# Shaping a minibinder for ribonuclease P subunit p14

The target, ribonuclease P protein subunit p14 from Syngnathus: MNPESTDEPIVYRSVVLKDVAPYQYMKVCLVLEDKSTKVSEVDLKYFIISGLKSLHGEVGAALHFDVFKYDEDTLTAFLRVSKSGLVKLWSSLTLLGFYNNQCCAFRVLQVSPFLLSLTGNSRELELD

The starting binder, 64 residues long: SSREEIRRYQEATARENAELLRELGYSPSEIIRLVRKKKGMSEAELRRVLPDFYAEAEAAEANN

Folding the sequences together gives this model.
Amino acid sequence: MNPESTDEPIVYRSVVLKDVAPYQYMKVCLVLEDKSTKVSEVDLKYFIISGLKSLHGEVGAALHFDVFKYDEDTLTAFLRVSKSGLVKLWSSLTLLGFYNNQCCAFRVLQVSPFLLSLTGNSRELELD
Amino acid sequence: SSREEIRRYQEATARENAELLRELGYSPSEIIRLVRKKKGMSEAELRRVLPDFYAEAEAAEANN
Repeated sequence: MNPESTDEPIVYRSVVLKDVAPYQYMKVCLVLEDKSTKVSEVDLKYFIISGLKSLHGEVGAALHFDVFKYDEDTLTAFLRVSKSGLVKLWSSLTLLGFYNNQCCAFRVLQVSPFLLSLTGNSRELELD
Repeated sequence: SSREEIRRYQEATARENAELLRELGYSPSEIIRLVRKKKGMSEAELRRVLPDFYAEAEAAEANN
């Protein structure tokens, strides 16, 4: 997104820059039928990967994304993914309807190319 | 109930799902199949939410 201002090898970095698209950030909440269900960060990540694989095959399963913040009490996660992977990830999340044979839904609360754009100050995001 | 609220949310987002899949290049019939399967929605429910996708799929199946 931003190396062109400081790097002399702009030509070949322009090619690399296309391959290293800006990140997109998603704030999502997993809603489950059975409220007593515990979902660890590892479980959450594998569940999302299963959705990517189910919908997009092995190409989807290879999609890089990070869970960089997760609240196990509210099942609220913050995901980071490349710009080129956003629609694949987003479609998989919203299409997941069952977790361990119980009804579920991912609520996509926010999608933004800028992690900080929501607040524009020291609170960064709605971290509180 | 929790189940009912989840199903309402799944219905409410079905169009968003369909539009995302269309952006990825899925055909209307593939989209209908995927949304039905993954969300557990009936054909009647989905026809109410995605009437345009069904029209496109049926036109394509009619082969012109």

The site on the target spans strands (V31, L32, C104 to V108), neighboring loops (including E33, G97 and C103) and a helical face (S54 to H56, and positions from V87 to L95). The binder lays its first helix across strands and helices alike, while a loop and its second helix sit near target L55 and L95.

All structures and binding outcomes here are computed predictions, with no affinity measurements behind them. Each step applies one or more swaps to the template, the best binder so far, and is judged against it.

## The second helix

Step 1. What does K38Y do in the binder's second helix?

Prediction: binding is essentially unchanged. Like the lysine, the tyrosine hydrogen-bonds to target S54 and rests against L95, so a positive charge seems dispensable here. The template keeps K38.

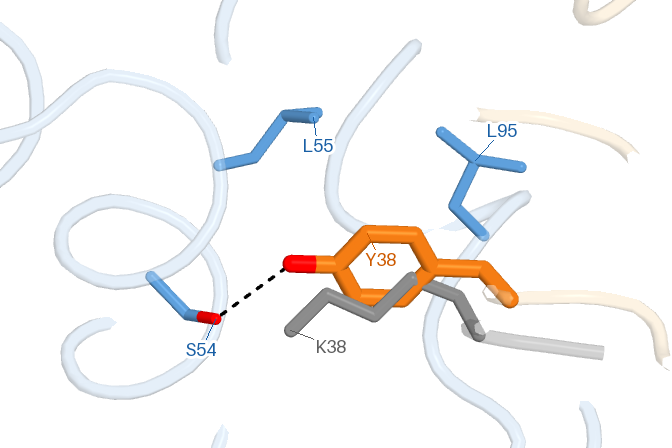
Binder swap K38Y near target S54, L55 and L95, with the old side chain gray, the new one orange and target residues blue. Each close-up shows one of several predicted models, with close polar atoms joined by dashes; the text counts only contacts that most of the models share.

Step 2. And L34V, one turn earlier?

Prediction: the modelled interaction stays about level. Leucine lies against target L55, whereas the shorter valine only grazes L55 and L95. That packing may contribute little, and the template stands.

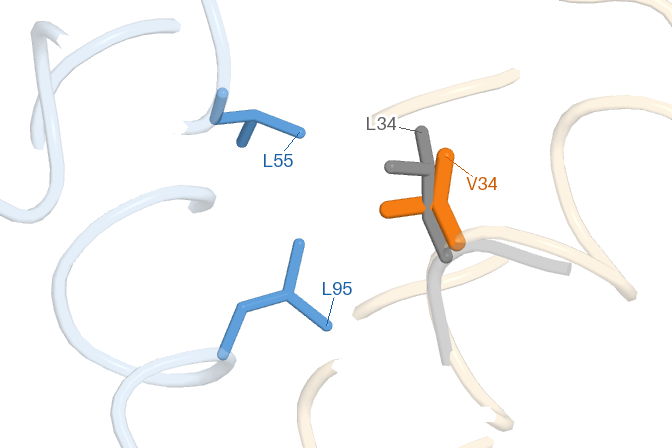
Binder swap L34V beside target L55 and L95.

## Along the first helix and across to the second

Step 3. How does Y9N/Q10E/L20F, all in the first helix, fare?

Prediction: the calculation strongly disfavors it, and the variant has no reliable placement. In the template, Y9 covers target A105 and R107, Q10 hydrogen-bonds to the backbone of G97 and C104, and L20 meets V87, W90 and S91. Glutamate lacks glutamine's hydrogen-bond donor, a possible cost, but no swap can be singled out.

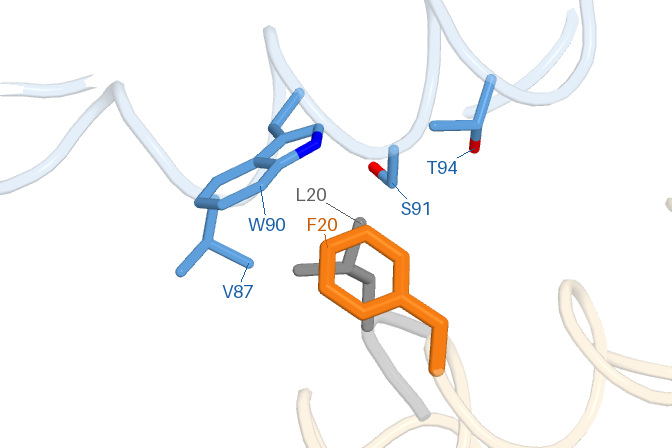
The binder's L20F swap with target V87, W90, S91 and T94.

Step 4. What about Y9N/L24I/V35S, which spans both helices?

Prediction: affinity falls steeply, again without a dependable model of the complex. The swaps remove the ring lying over target A105 and R107, reshape the leucine against V87 and K88, and put a polar group at the edge of L95. Y9N recurs from step 3, making it a suspect, though it is never tested alone.

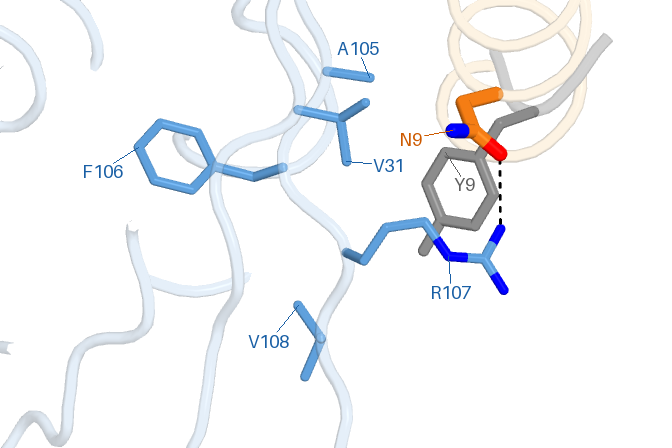
The binder's Y9N swap with target V31, A105, F106, R107 and V108.

Step 5. Where does I6L/Y9E/K38F, also spread over both helices, lead?

Prediction: binding gets a large boost, and this variant becomes the template. Binder L6 retains the isoleucine's contacts with target V31, E33, C103 and C104 but leaves L32. E9 gives up A105 and forms a salt bridge with R107. F38 loses the hydrogen bond to S54 yet lies snugly against S54 and L95.

Elsewhere, binder T13 and E16 settle against target T94, and E16 hydrogen-bonds to W90, while some contacts of binder S2, R3 and L24 lapse. The new charge pair is a plausible contributor, but the gain belongs to the swaps together.

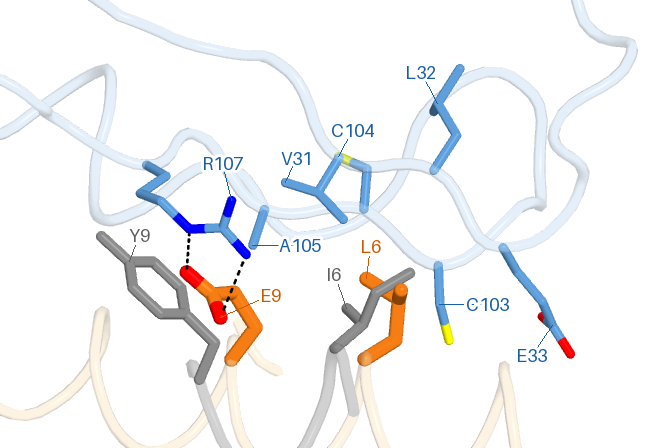
Binder swaps I6L/Y9E among target V31, L32, E33, C103, C104, A105 and R107.

## Around target L95 and the strands

Step 6. What follows from K39H in the second helix?

Prediction: the variant binds far worse and cannot be placed with confidence. Binder K39 runs along target L95 and hydrogen-bonds to the backbone of T94 and L96. Histidine, shorter and mostly uncharged, probably cannot present a donor to those carbonyls as lysine does.

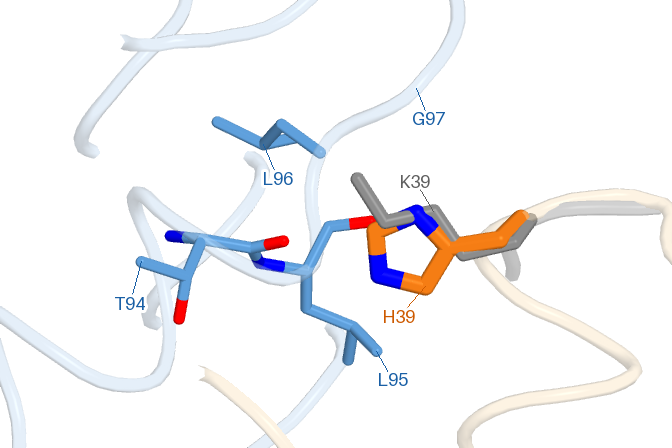
Binder swap K39H, overlaid on the template's pose, with target T94, L95, L96 and G97.

Step 7. How does the calculation receive R3Y/L21F/L34Q, across both helices?

Prediction: it is heavily disfavored, with no trustworthy binding geometry. Binder R3 can no longer form its salt bridge with target E33, and both leucines against L55 are replaced, one by a ring and one by a polar amide. Any of these could matter.

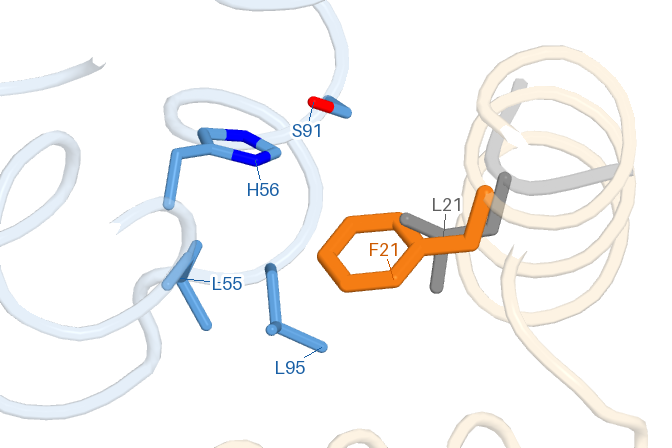
The binder's L21F swap with target L55, H56, S91 and L95.

Step 8. What happens with E9K in the first helix?

Prediction: affinity drops sharply, and no convincing complex emerges. The template's glutamate pairs with target R107, whereas lysine would bring a like charge. Turning attraction into repulsion is the likely cause.

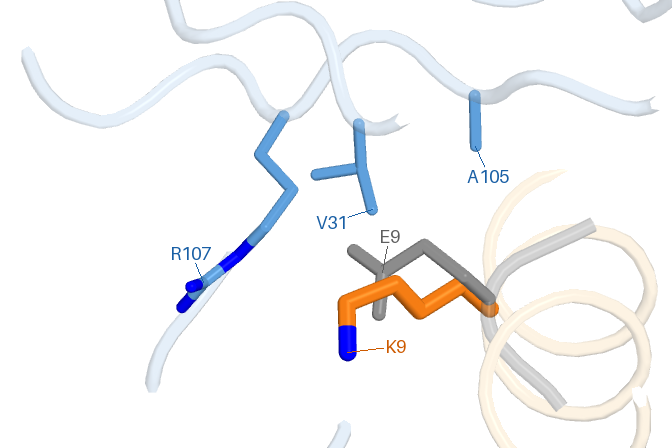
Binder swap E9K near target V31, A105 and R107.

Step 9. What comes of Q10A/F38R/K39L, in both helices?

Prediction: the modelled interaction gets much weaker, and the binder's position is uncertain. Alanine and leucine cannot make the side-chain hydrogen bonds that Q10 and K39 offer to the target backbone, and arginine replaces the ring against S54 and L95. Losing K39 fits step 6, but the effects cannot be separated.

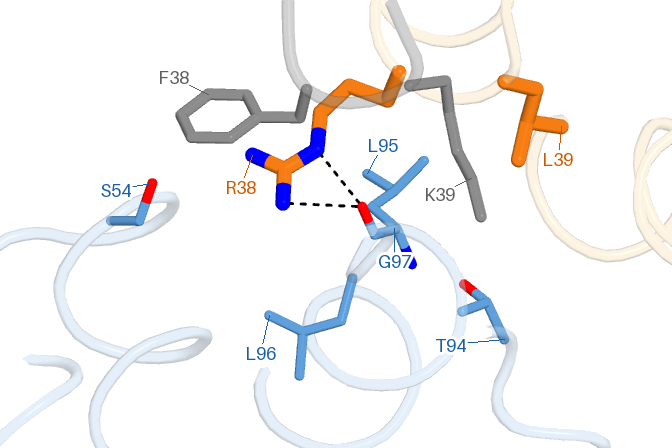
Binder swaps F38R/K39L with target S54, T94, L95, L96 and G97.

Step 10. And L6F, near the start of the first helix?

Prediction: binding is greatly diminished. The phenylalanine still meets target V31, C103 and C104, trading E33 for L32, but binder Q10 loses its hydrogen bond to the G97 backbone. A ring may be too bulky where leucine and isoleucine both fit, nudging the helix out of place.

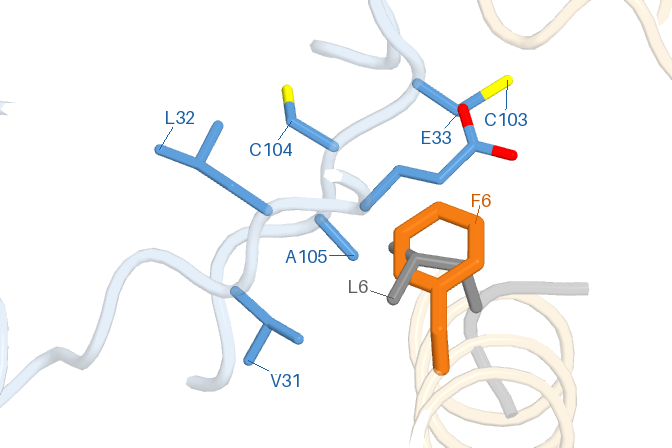
Binder swap L6F among target V31, L32, E33, C103, C104 and A105.

## The connecting loop and the surroundings of target T94

Step 11. What does Y26R do in the loop between the binder's helices?

Prediction: affinity rises, and R26 joins the template. The tyrosine, hydrogen-bonded to the target in the starting design, by now only brushes L55 and H56. Arginine hydrogen-bonds to the L55 backbone, and binder F38 gains a backbone-to-backbone hydrogen bond with target G97. A long, flexible donor seems suited to reaching the L55 carbonyl.

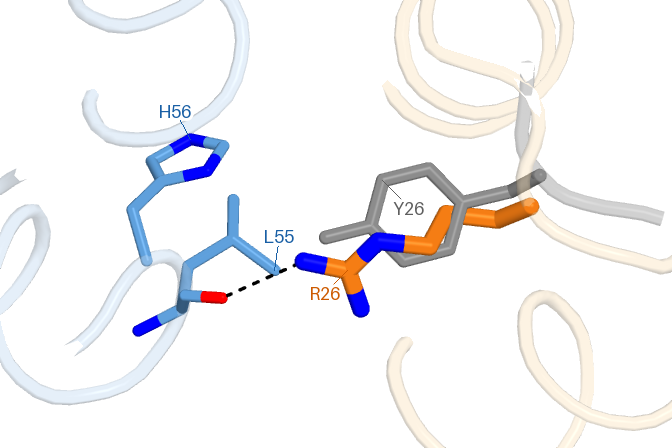
Binder swap Y26R beside target L55 and H56.

Step 12. How about N17K, midway along the first helix?

Prediction: the swap is strongly disfavored, leaving no credible docked arrangement. Binder N17 sits against target T94 and L95, hydrogen-bonding to T94 and the S91 backbone. A long, charged side chain probably finds too little room there.

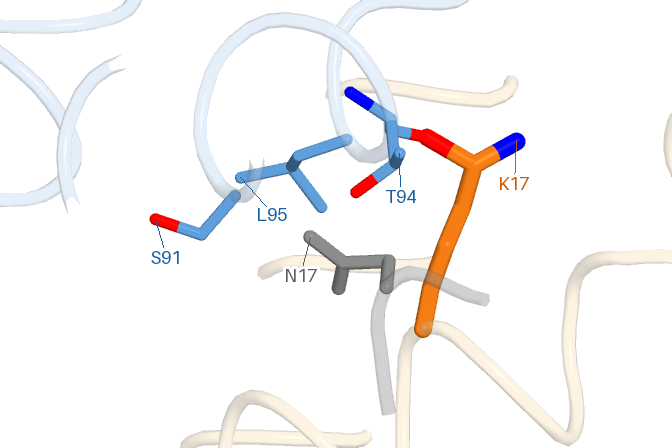
Binder swap N17K with target S91, T94 and L95.

Step 13. What is the effect of T13Y, one turn earlier?

Prediction: the variant binds much worse. Threonine rests on target T94, while tyrosine reaches to R107 and hydrogen-bonds to the V108 backbone. Binder L6, E9 and N17 also gain contacts, but E16 leaves T94, F38 loses its bond to G97, and K39 loses its bond to L96. The large ring seems to win new contacts by unsettling existing ones.

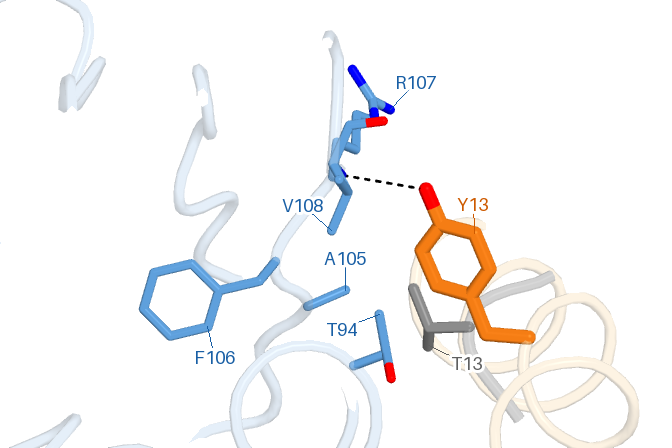
Binder swap T13Y with target T94, A105, F106, R107 and V108.

Step 14. What about K39G in the second helix?

Prediction: the modelled interaction weakens drastically, and the pose is unresolved. Glycine has no side chain to cover target L95 or reach the T94 and L96 backbone, and it can also loosen a helix. Together with K39H, this suggests that lysine's reach and amino group matter.

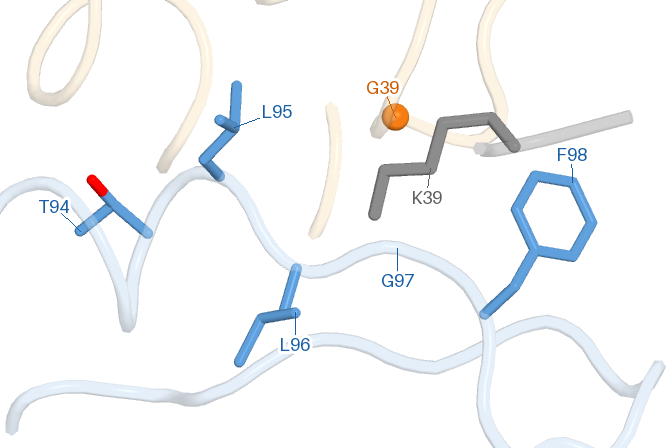
Binder swap K39G with target T94, L95, L96, G97 and F98.

## The helical face and the neighboring strand

Step 15. How does L20R/L24I/F38Y, spanning both helices, compare?

Prediction: affinity falls. Yet each new residue keeps its predecessor's partners: binder R20 meets target W90 and S91, I24 meets V87, and Y38 meets S54 and L95 while retaining the backbone bond to G97. The contacts do not explain the decline.

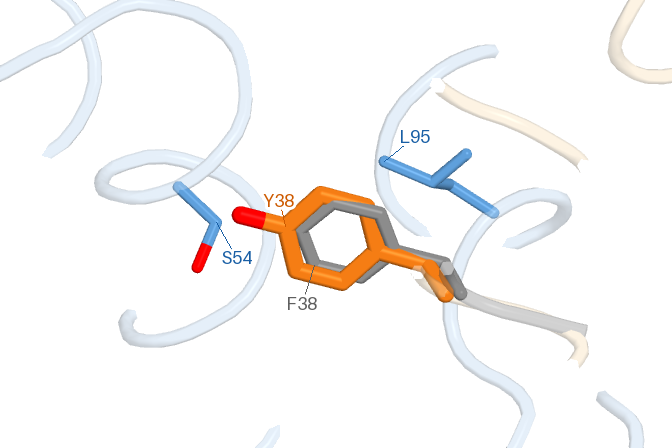
The binder's F38Y swap beside target S54 and L95.

Step 16. And L20F/R26F/F38Y, involving both helices and the loop?

Prediction: binding suffers severely, with no well-defined complex. Phenylalanine at 26 cannot supply arginine's hydrogen bond to target L55, and a ring at 20 may crowd W90 and S91. L20F also appears in step 3, but never alone, so blame remains unassigned.

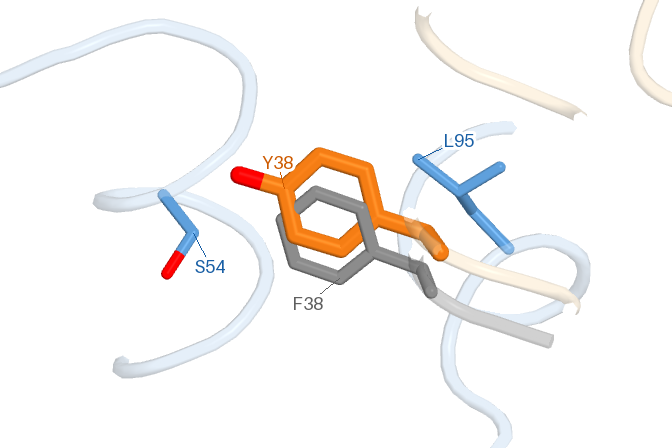
The binder's F38Y swap, from this combination, with target S54 and L95.

Step 17. What does T13V do in the first helix?

Prediction: the calculation disfavors it. Valine is about threonine's size, yet it only skims target T94 and F106. Binder K39 loses its bond to L96, although E23 and L24 gain contacts with V87 and K88. Threonine's hydroxyl may help seat the helix, but the contacts show no hydrogen bond to confirm this.

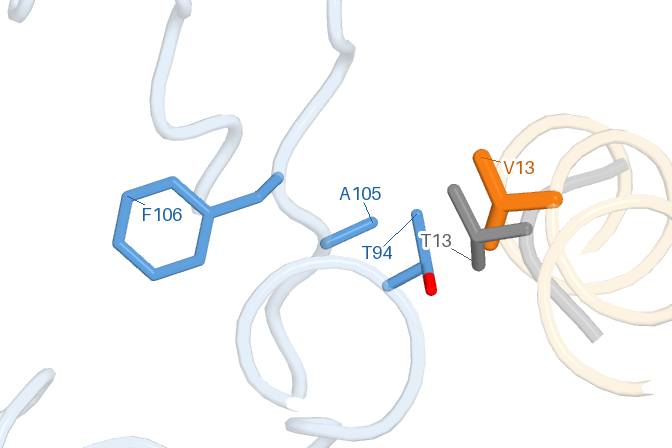
Binder swap T13V near target T94, A105 and F106.

Step 18. What happens when E9Y restores the starting residue?

Prediction: binding is far weaker. Tyrosine covers target A105 and R107 and hydrogen-bonds to the F106 backbone, and binder S2, R3 and L6 gain contacts. However, the salt bridges from both E9 and binder E5 to R107 vanish, and T13 and E16 leave T94. This isolates E9 as valuable in the template, probably through charge pairing.

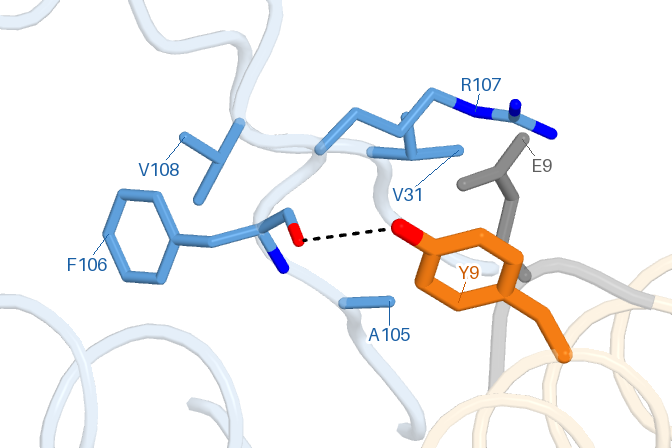
Binder swap E9Y with target V31, A105, F106, R107 and V108.

Step 19. How does N17A fare in the middle of the first helix?

Prediction: the modelled interaction gets stronger, and A17 is carried forward. Alanine forfeits asparagine's hydrogen bonds but stays against target T94 and L95. Binder L21, E23 and L24 gain contacts with S91, V87 and K88, respectively. F38 loses its G97 bond, and E9 loses close packing with R107 while keeping the salt bridge. A small, helix-favoring residue may let the surfaces settle together, consistent with the result for lysine.

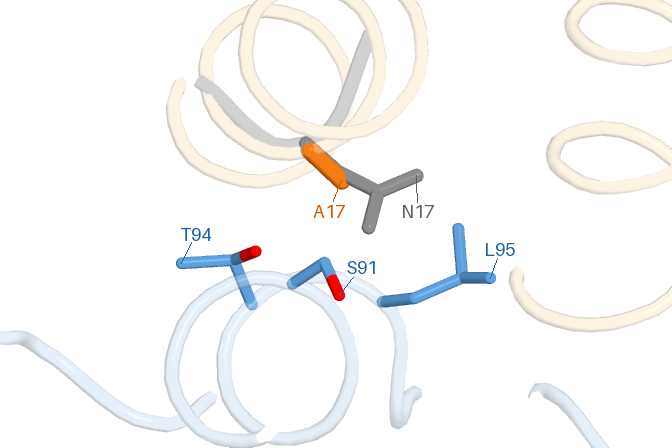
Binder swap N17A with target S91, T94 and L95.

## The whole interface

The best design carries I6L/Y9E/N17A/Y26R/K38F. It is predicted to bind far better than the start, with a confidently modelled interface.

Its sequence: SSREELRREQEATAREAAELLRELGRSPSEIIRLVRKFKGMSEAELRRVLPDFYAEAEAAEANN

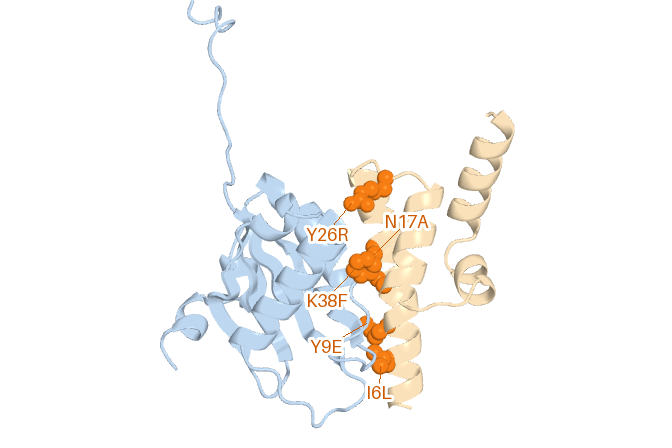
The final complex, with the target pale blue, the binder pale orange and side chains that differ from the start as orange spheres.

What does this target want from a binder? At the strands, the predictions favor glutamate at binder position 9, joining E5 opposite target R107, and an aliphatic residue at 6. Against target T94, they favor compact side chains: threonine at 13 and alanine at 17. They also favor long donors that reach the target backbone, arginine at 26 and lysine at 39. Q10 likewise bonds to the backbone, though it is only changed in combination.

Binder leucines 20, 21, 24 and 34 and F38 cover the helical face in the model, but their individual importance is less certain. On the starting design, valine at 34 and tyrosine at 38 are each tolerated. The predictions argue against rings at 6 and 13, lysine or tyrosine at 9, lysine at 17, and shortening K39, even where a swap brings new contacts.